The starting design is a 70-residue minibinder set against an esterase from Syntrophus.

Target sequence: MPRVKIDLPDTFDFSTDIRLRFRDINAGRHLAHDAVLSLAEEARFLFLEHFGYAHLNIEGYGYVAADAAVVYKSQAYFGQVLRIEVAVRDFKRKSCDFVYRLSNRETGQEVARAKTGIVFFDYETQQAVIVPERFRSRFESRSLSAHKN

Starting binder sequence: HHFDLLPELKDLLQKAYAEAAEQAKSRRGGEIEIRSFFKANGRDMEATFTFVLDDRGEPVLEELLIRPAN

Structure prediction before any mutation:
């Protein structure tokens, strides 16, 4: 099997800081592996809120997380603040990817990378829909500017 | 909704670690891949956990991949 690879963009669209709480920590006193996706999900919510979207309504449609990947880099511990950087990349007709970099805010040490595949969705018809036009227009141009060559 | 991938993950991870630990007893090194199947939001899903063995022979999770099973 090919190794999971999550390429980071040159720039991110959003950053937030989240303090690790007791619920994020496993019995071994460090960040639980499942908590990385939970933290990424929270960062995605904050991203959407920052750009004026409700978490269940992007231009009249919802979305589902259709796939996810995580690459674990280093440990994190209770009380630390993680910086979570978010970028929207790889737009397709009905989907895009959210890319996340999690790092220790104080030391800069990379903790994990994550990527979630997001499909835009109409829950009433149970059908995937085309990426909402203004959402694509706003973020797709940022993804194109990440290419230097 | 968009959060459905998370409810099952904690249990799947615990089971994956237990299975990886068992496989580690017969391994000489390399990677251990554990695949788990679950349903999320009415969809069949597959989680793949990739472990490597540390200096003590214990599994360390390096990668997680969640995707549609078909």
């Amino acid at each position: 099997m090919p190794r999971v690879k999550i390429d980071l963009p040159d720039t991110f669209d959003f950053s937030t800081d989240i303090r690790l709480r007791f619920r994020d920590i496993n019995a071994g006193r460090h960040l639980a592996h499942d908590a990385v996706l939970s933290l990424a999900e929270e960062a995605r919510f904050l991203f959407l809120e920052h750009f004026g979207y409700a978490h269940l309504n992007i231009e009249g449609y919802g979305y589902v997380a259709a796939d996810a990947a995580v690459v674990y880099k280093s440990q994190a511990y209770f009380g630390q603040v993680l910086r979570i950087e978010v970028a929207v990349r790889d737009f397709k007709r009905k989907s895009c990817d959210f890319v996340y970099r999690l790092s220790n805010r104080e030391t800069g040490q990379e903790v994990a990378r994550a990527k979630t595949g997001i499909v835009f969705f109409d829950y009433e018809t149970q059908q995937a829909v085309i990426v909402p036009e203004r959402f694509r227009s706003r973020f797709e141009s940022r993804s194109l500017s990440a290419h230097k060559n | 909704h968009h959060f459905d991938l998370l409810p099952e993950l904690k249990d799947l991870l615990q089971k994956a670690y237990a299975e990886a630990a068992e496989q580690a007893k017969s391994r000489r090194g390399g990677e251990i891949e554990i695949r788990s199947f679950f349903k999320a939001n009415g969809r069949d899903m597959e989680a793949t956990f990739t472990f490597v063995l540390d200096d003590r022979g214990e599994p360390v999770l390096e990668e997680l991949l969640i995707r549609p099973a078909n």

The binder's third strand pairs with a target strand, with E62, L64 and I66 making backbone hydrogen bonds to target Y72, V70 and A68, respectively. Its first helix lays L6, L9, K10, L13 and Y17 along the target's helical residues H33, D34, L37 and S38. Binder K10 forms a salt bridge with target D34, while binder E31, E62 and E63 do so with target R3. All structures and binding effects here come from computation, not from experiment. Each trial is built on, and compared with, the best design so far, called the working design.

Trial 1, F3L+L13V+E31Q, ranks about the same, so the working design stays as it is. Binder L3 gains contact and a backbone hydrogen bond with target E41. The shorter V13 only grazes target H33 and D34, and the uncharged Q31 gives up the salt bridge to target R3. Gains and losses may cancel.

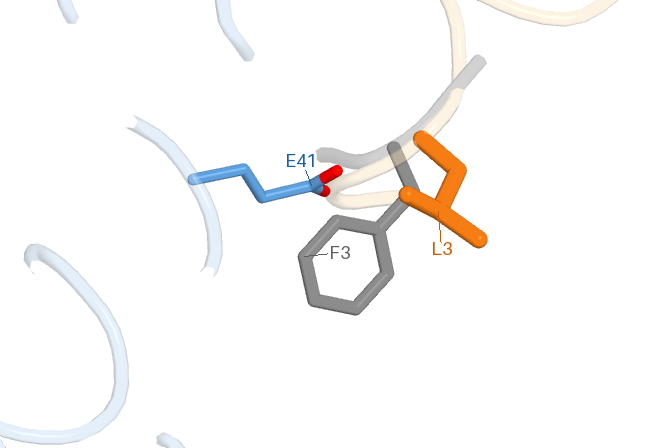
F3L beside target E41, with the old side chain gray, the new one orange and target residues blue. Each close-up shows one of several predicted models, with close polar atoms joined by dashes; the text follows the consensus of the predictions, so the two can differ.

Trial 2 makes K10R+E31L+E33L, which is predicted to be neutral and is not kept. Arginine preserves the positive charge and the salt bridge to target D34. The two leucines still lie against target R3 and M1, which suggests that the salt bridge from binder E31 is dispensable.

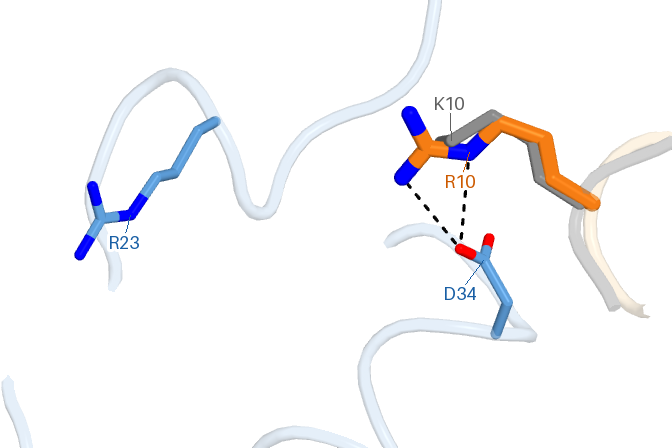
K10R with target R23 and D34.

In trial 3, F3V+K10F+E62W ranks far lower. Binder F10 cannot pair with the charge of target D34 and hardly reaches it. W62 keeps the backbone bond to target Y72 but trades the R3 salt bridge for contact with target P2, while V3 merely brushes target E41. Binder L9 and Y17 also lose their contacts, so a loosened helix may contribute.

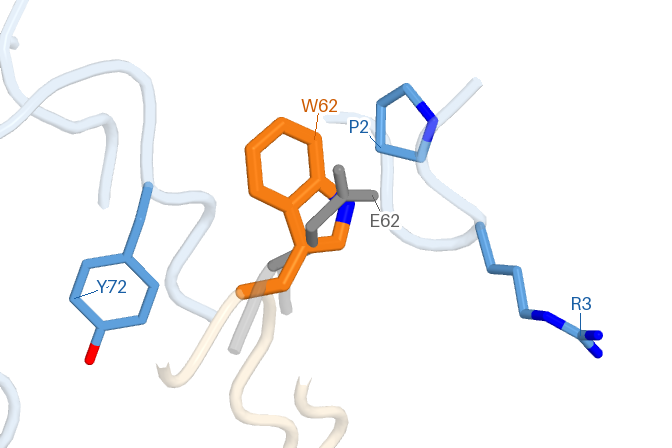
E62W with target P2, R3 and Y72.

The calculation strongly disfavors trial 4, L5R+L65M+I66M. Binder R5 loses the leucine's contact with target A65. The binder settles differently, with M66 bonding to the backbone of target Q126 instead of A68 and M65 near target Q126 and Q127. Disturbed strand pairing is a plausible cause, though no single change can be blamed.

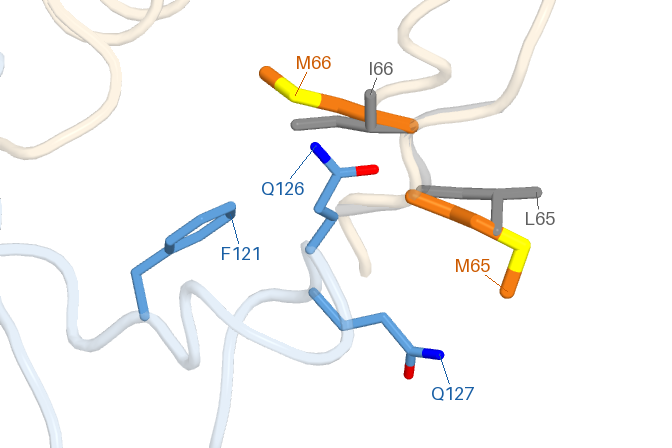
I66M and L65M with target F121, Q126 and Q127, the old binder overlaid on the new pose.

Trial 5, K10R+E63D+L64I, ranks far worse. The binder can no longer be placed reliably, so there are no new contacts to read. R10 is tolerated in trial 2, which points toward the strand changes: binder E63 normally engages target R3 and V4, and L64 rests on target V70.

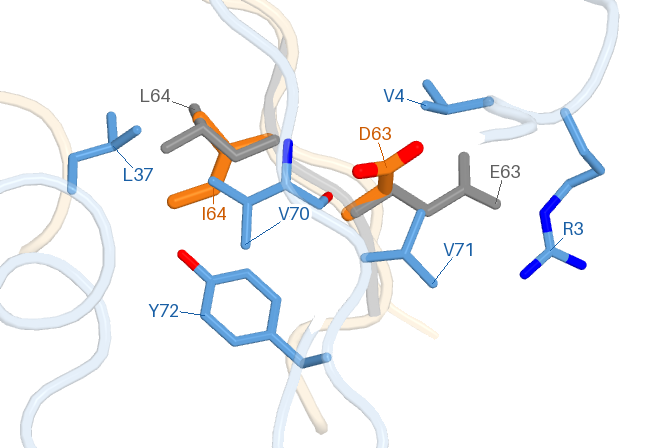
L64I and E63D overlaid on the earlier design's pose, with target R3, V4, L37 and V70 to Y72.

Trial 6 is K10D alone, and it ranks lower. A carboxylate now sits close to target D34, replacing a salt bridge with likely repulsion. A new contact between binder F3 and target A68 does not make up for it.

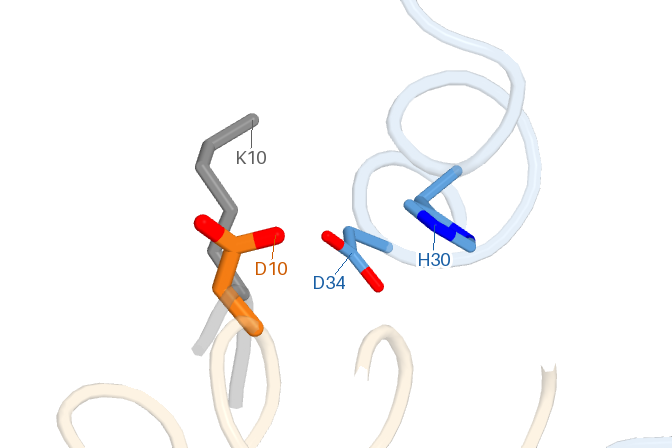
K10D with target H30 and D34.

With F3N+L61M+E62N, trial 7 leaves the ranking essentially level and is not adopted. Binder M61, still hydrophobic, fills the leucine's place against target H33 and Y72, and N3 makes only glancing contacts. N62 keeps the backbone bond to target Y72 but drops the R3 salt bridge, suggesting that this charge pair is also optional.

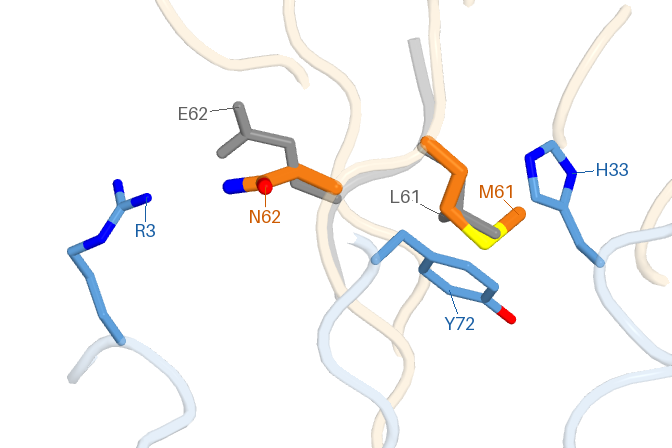
E62N and L61M with target R3, H33 and Y72.

Trial 8, K10F+M45Y+P68V, is predicted to be strongly deleterious. Binder positions 45 and 68 only skim the target around A66, before and after, while F10 again forfeits the salt bridge to target D34. That loss is shared with trial 3 and is a likely contributor, although the other changes could strain the binder's own fold.

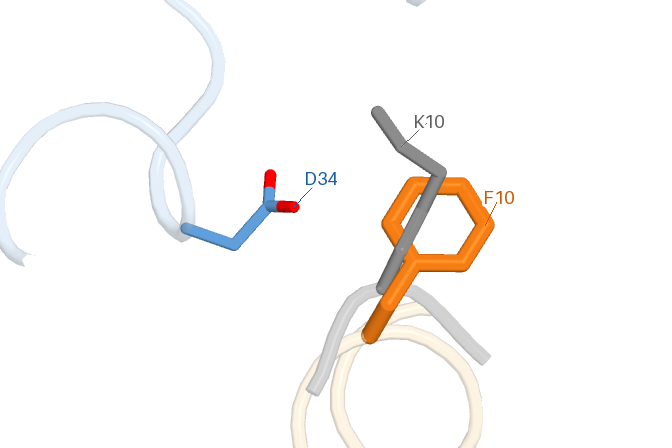
K10F with target D34.

In trial 9, E63D by itself ranks far lower, and the complex has no dependable model. Aspartate keeps the charge but is one methylene shorter. Binder E63 forms a salt bridge with target R3 and a hydrogen bond to the backbone of V4, so lost reach may be the problem; aspartate is also a poorer strand former. This change could by itself account for trial 5.

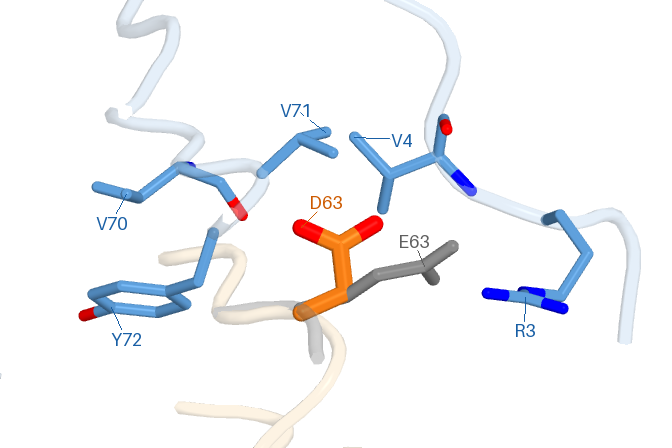
E63D overlaid on the earlier design's pose, with target R3, V4 and V70 to Y72.

Trial 10, Y17F, ranks higher and becomes the working design. The ring stays against target H33 without its hydroxyl, and binder L13 gains contact with target D34. A less polar ring may sit more comfortably here, but the contacts do not settle the reason, since L13 makes the same gain in trials 3 and 7.

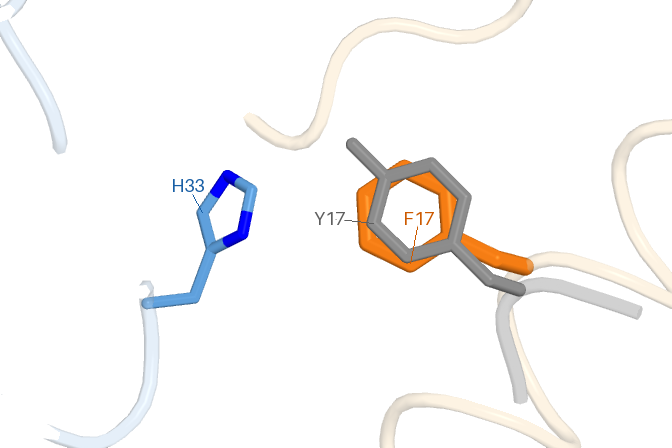
Y17F with target H33.

The calculation favors trial 11, L5M+T50F+E62K, and all three changes are carried forward. Binder L5 has no persistent contact in the Y17F design, whereas the longer, flexible M5 lies along target A65, A66 and D67. F50 reaches the hydrophobic target V4, where threonine only grazed R3. K62 keeps the backbone bond to target Y72 without the R3 salt bridge, and binder E63 loses its packing against R3 and its hydrogen bond to V4. The added nonpolar contact plausibly outweighs these losses, but no change is tested alone.

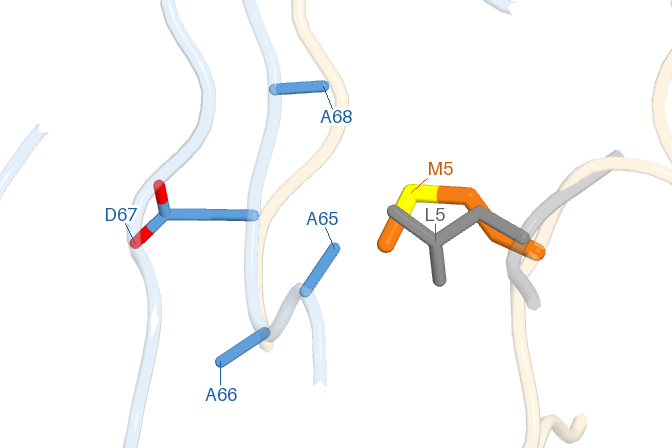
L5M with target A65 to A68.

Trial 12, R43Q+L61N+I66T, ranks far worse. Binder N61 adds hydrogen bonds to target H33 and Y72, T66 adds one to the backbone of target A68, and Q43 loses a faint contact. Yet the binder moves, and its helix loses contact with target L37 and the salt bridge to D34. The new polar bonds appear to be poor substitutes for two hydrophobic side chains and a well-seated helix.

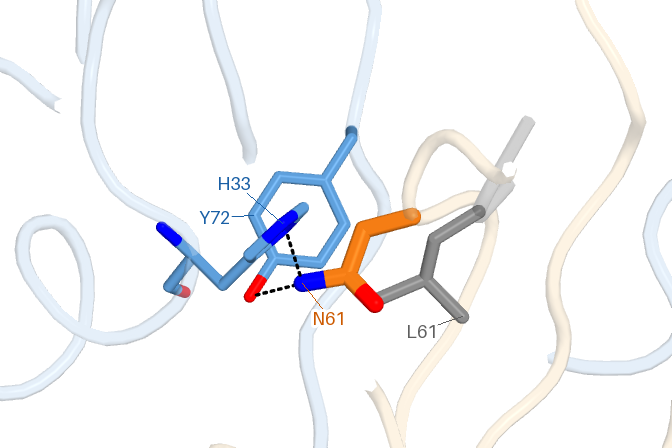
L61N with target H33 and Y72.

F37P, in trial 13, is predicted to make little difference and is not retained. Neither side chain holds a contact with the target. Proline usually disrupts strands, so this tolerance says little about whether the binder would fold as well.

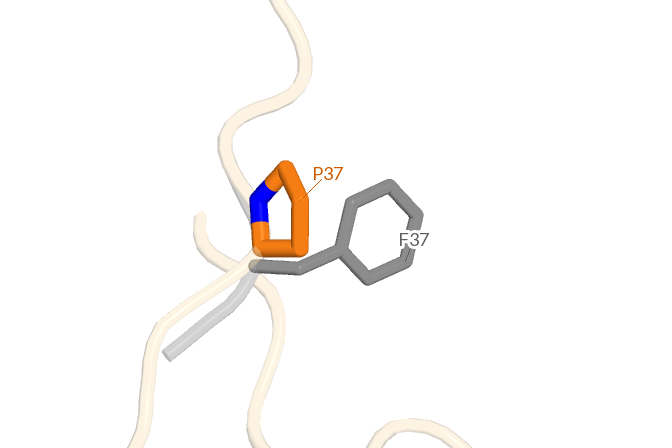
F37P, with no target residue near enough to be drawn.

Trial 14, K62Y, ranks worse. The tyrosine keeps the backbone bond to target Y72, leans against target R3 and hydrogen-bonds to it, and binder E63 regains its bond to target V4. These added contacts do not explain the decline.

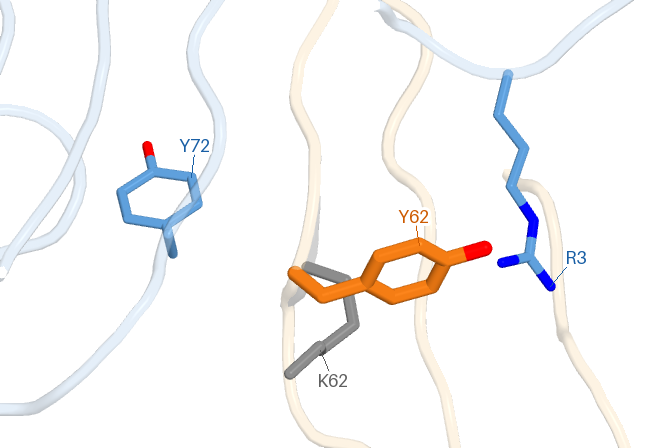
K62Y with target R3 and Y72.

In trial 15, H1G ranks about level, leaving the working design unchanged. The histidine has no lasting contact at this stage, and glycine only brushes target E41, so this terminal side chain seems to contribute little.

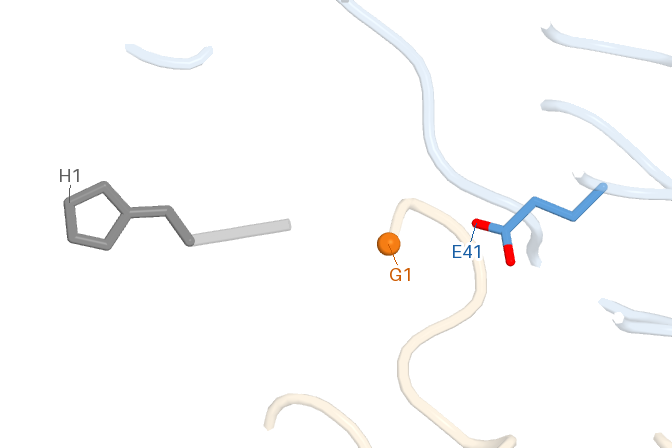
H1G with target E41, the old binder overlaid on the new pose.

Trial 16, E33D+K62L+L64S, is strongly disfavored by the calculation, which finds no trustworthy placement for the binder. In the working design, binder E33 hardly meets target M1 and K62 bonds through its backbone, but L64 uses its side chain to cover target V70. Putting a small polar serine there is the likeliest cause, though it is not isolated.

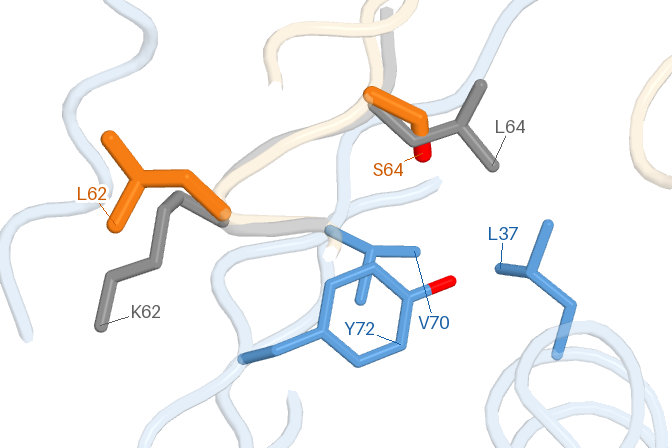
L64S and K62L overlaid on the earlier design's pose, with target L37, V70 and Y72.

Trial 17 combines R43D+L61K+R67K and ranks lower. Binder K61 leaves target H33 and Y72 for a slight contact with P2, while positions 43 and 67 remain marginal. Binder L6, L9 and L13 lose helix contacts, despite gains at F3 and D4. As in trial 12, a polar residue at 61 accompanies a loosened helix, suggesting that the leucine helps seat it.

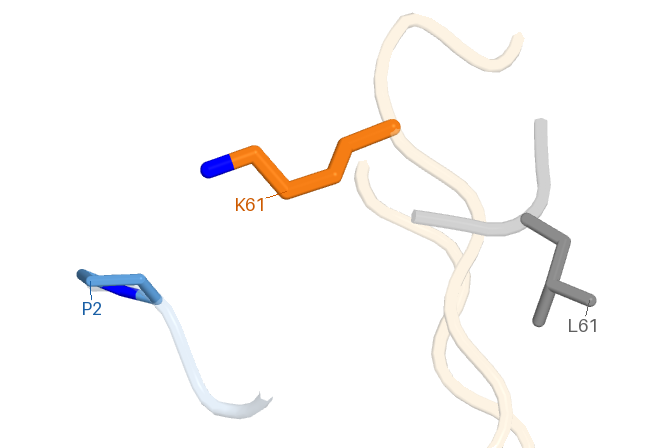
L61K with target P2, the old binder overlaid on the new pose.

Trial 18, L64R, is predicted to be highly deleterious. The backbone bond to target V70 survives, but the side-chain contact does not. The binder is displaced, with L6 coming away from target L37, and L9 and L13 from D34. A long, charged side chain probably fits poorly on this hydrophobic spot between strand and helix.

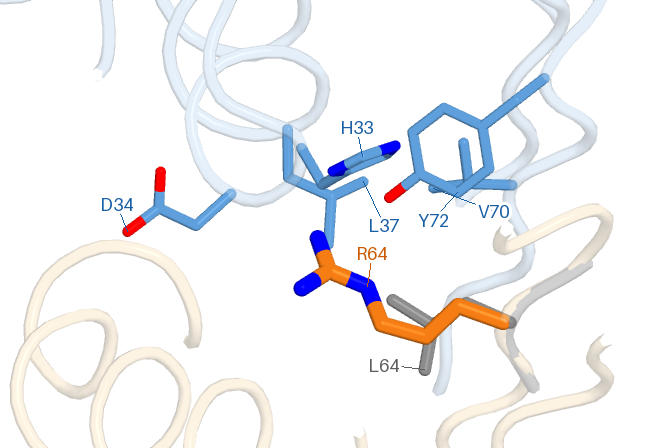
L64R with target H33, D34, L37, V70 and Y72.

The best design overall is that of trial 11, carrying L5M+Y17F+T50F+E62K. It ranks far higher than the starting design, and its interface is predicted with confidence.

Final binder sequence: HHFDMLPELKDLLQKAFAEAAEQAKSRRGGEIEIRSFFKANGRDMEATFFFVLDDRGEPVLKELLIRPAN

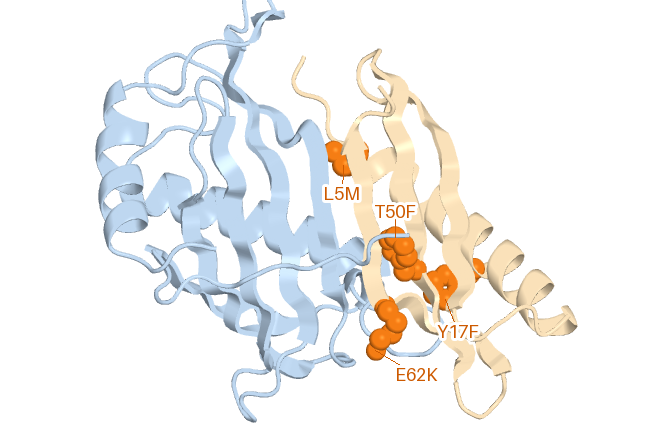
The final complex, with the target pale blue, the binder pale orange and the side chains that differ from the start as orange spheres.

The predictions favor a binder that pairs positions 62, 64 and 66 with the backbone of target Y72, V70 and A68 and keeps its helix against target H33, D34, L37 and S38. Along the binder's strand, they favor leucine or methionine at 61, glutamate at 63 and leucine at 64. In its helix, they favor lysine or arginine at 10 facing target D34, phenylalanine over tyrosine at 17, and the retained leucines at 6, 9 and 13. Binder M5 along target A65 to D67 and F50 against target V4 are favored as a set with K62, while the salt bridges from binder 31 and 62 to target R3 appear expendable.

The calculations argue against aspartate at binder 10 or 63, tyrosine at 62 and arginine at 64. From combined changes, they also caution against phenylalanine at 10, polar residues at 61, serine at 64 and replacing I66. Extra hydrogen bonds are not reliably favored, especially when the helix loses its hold on the target.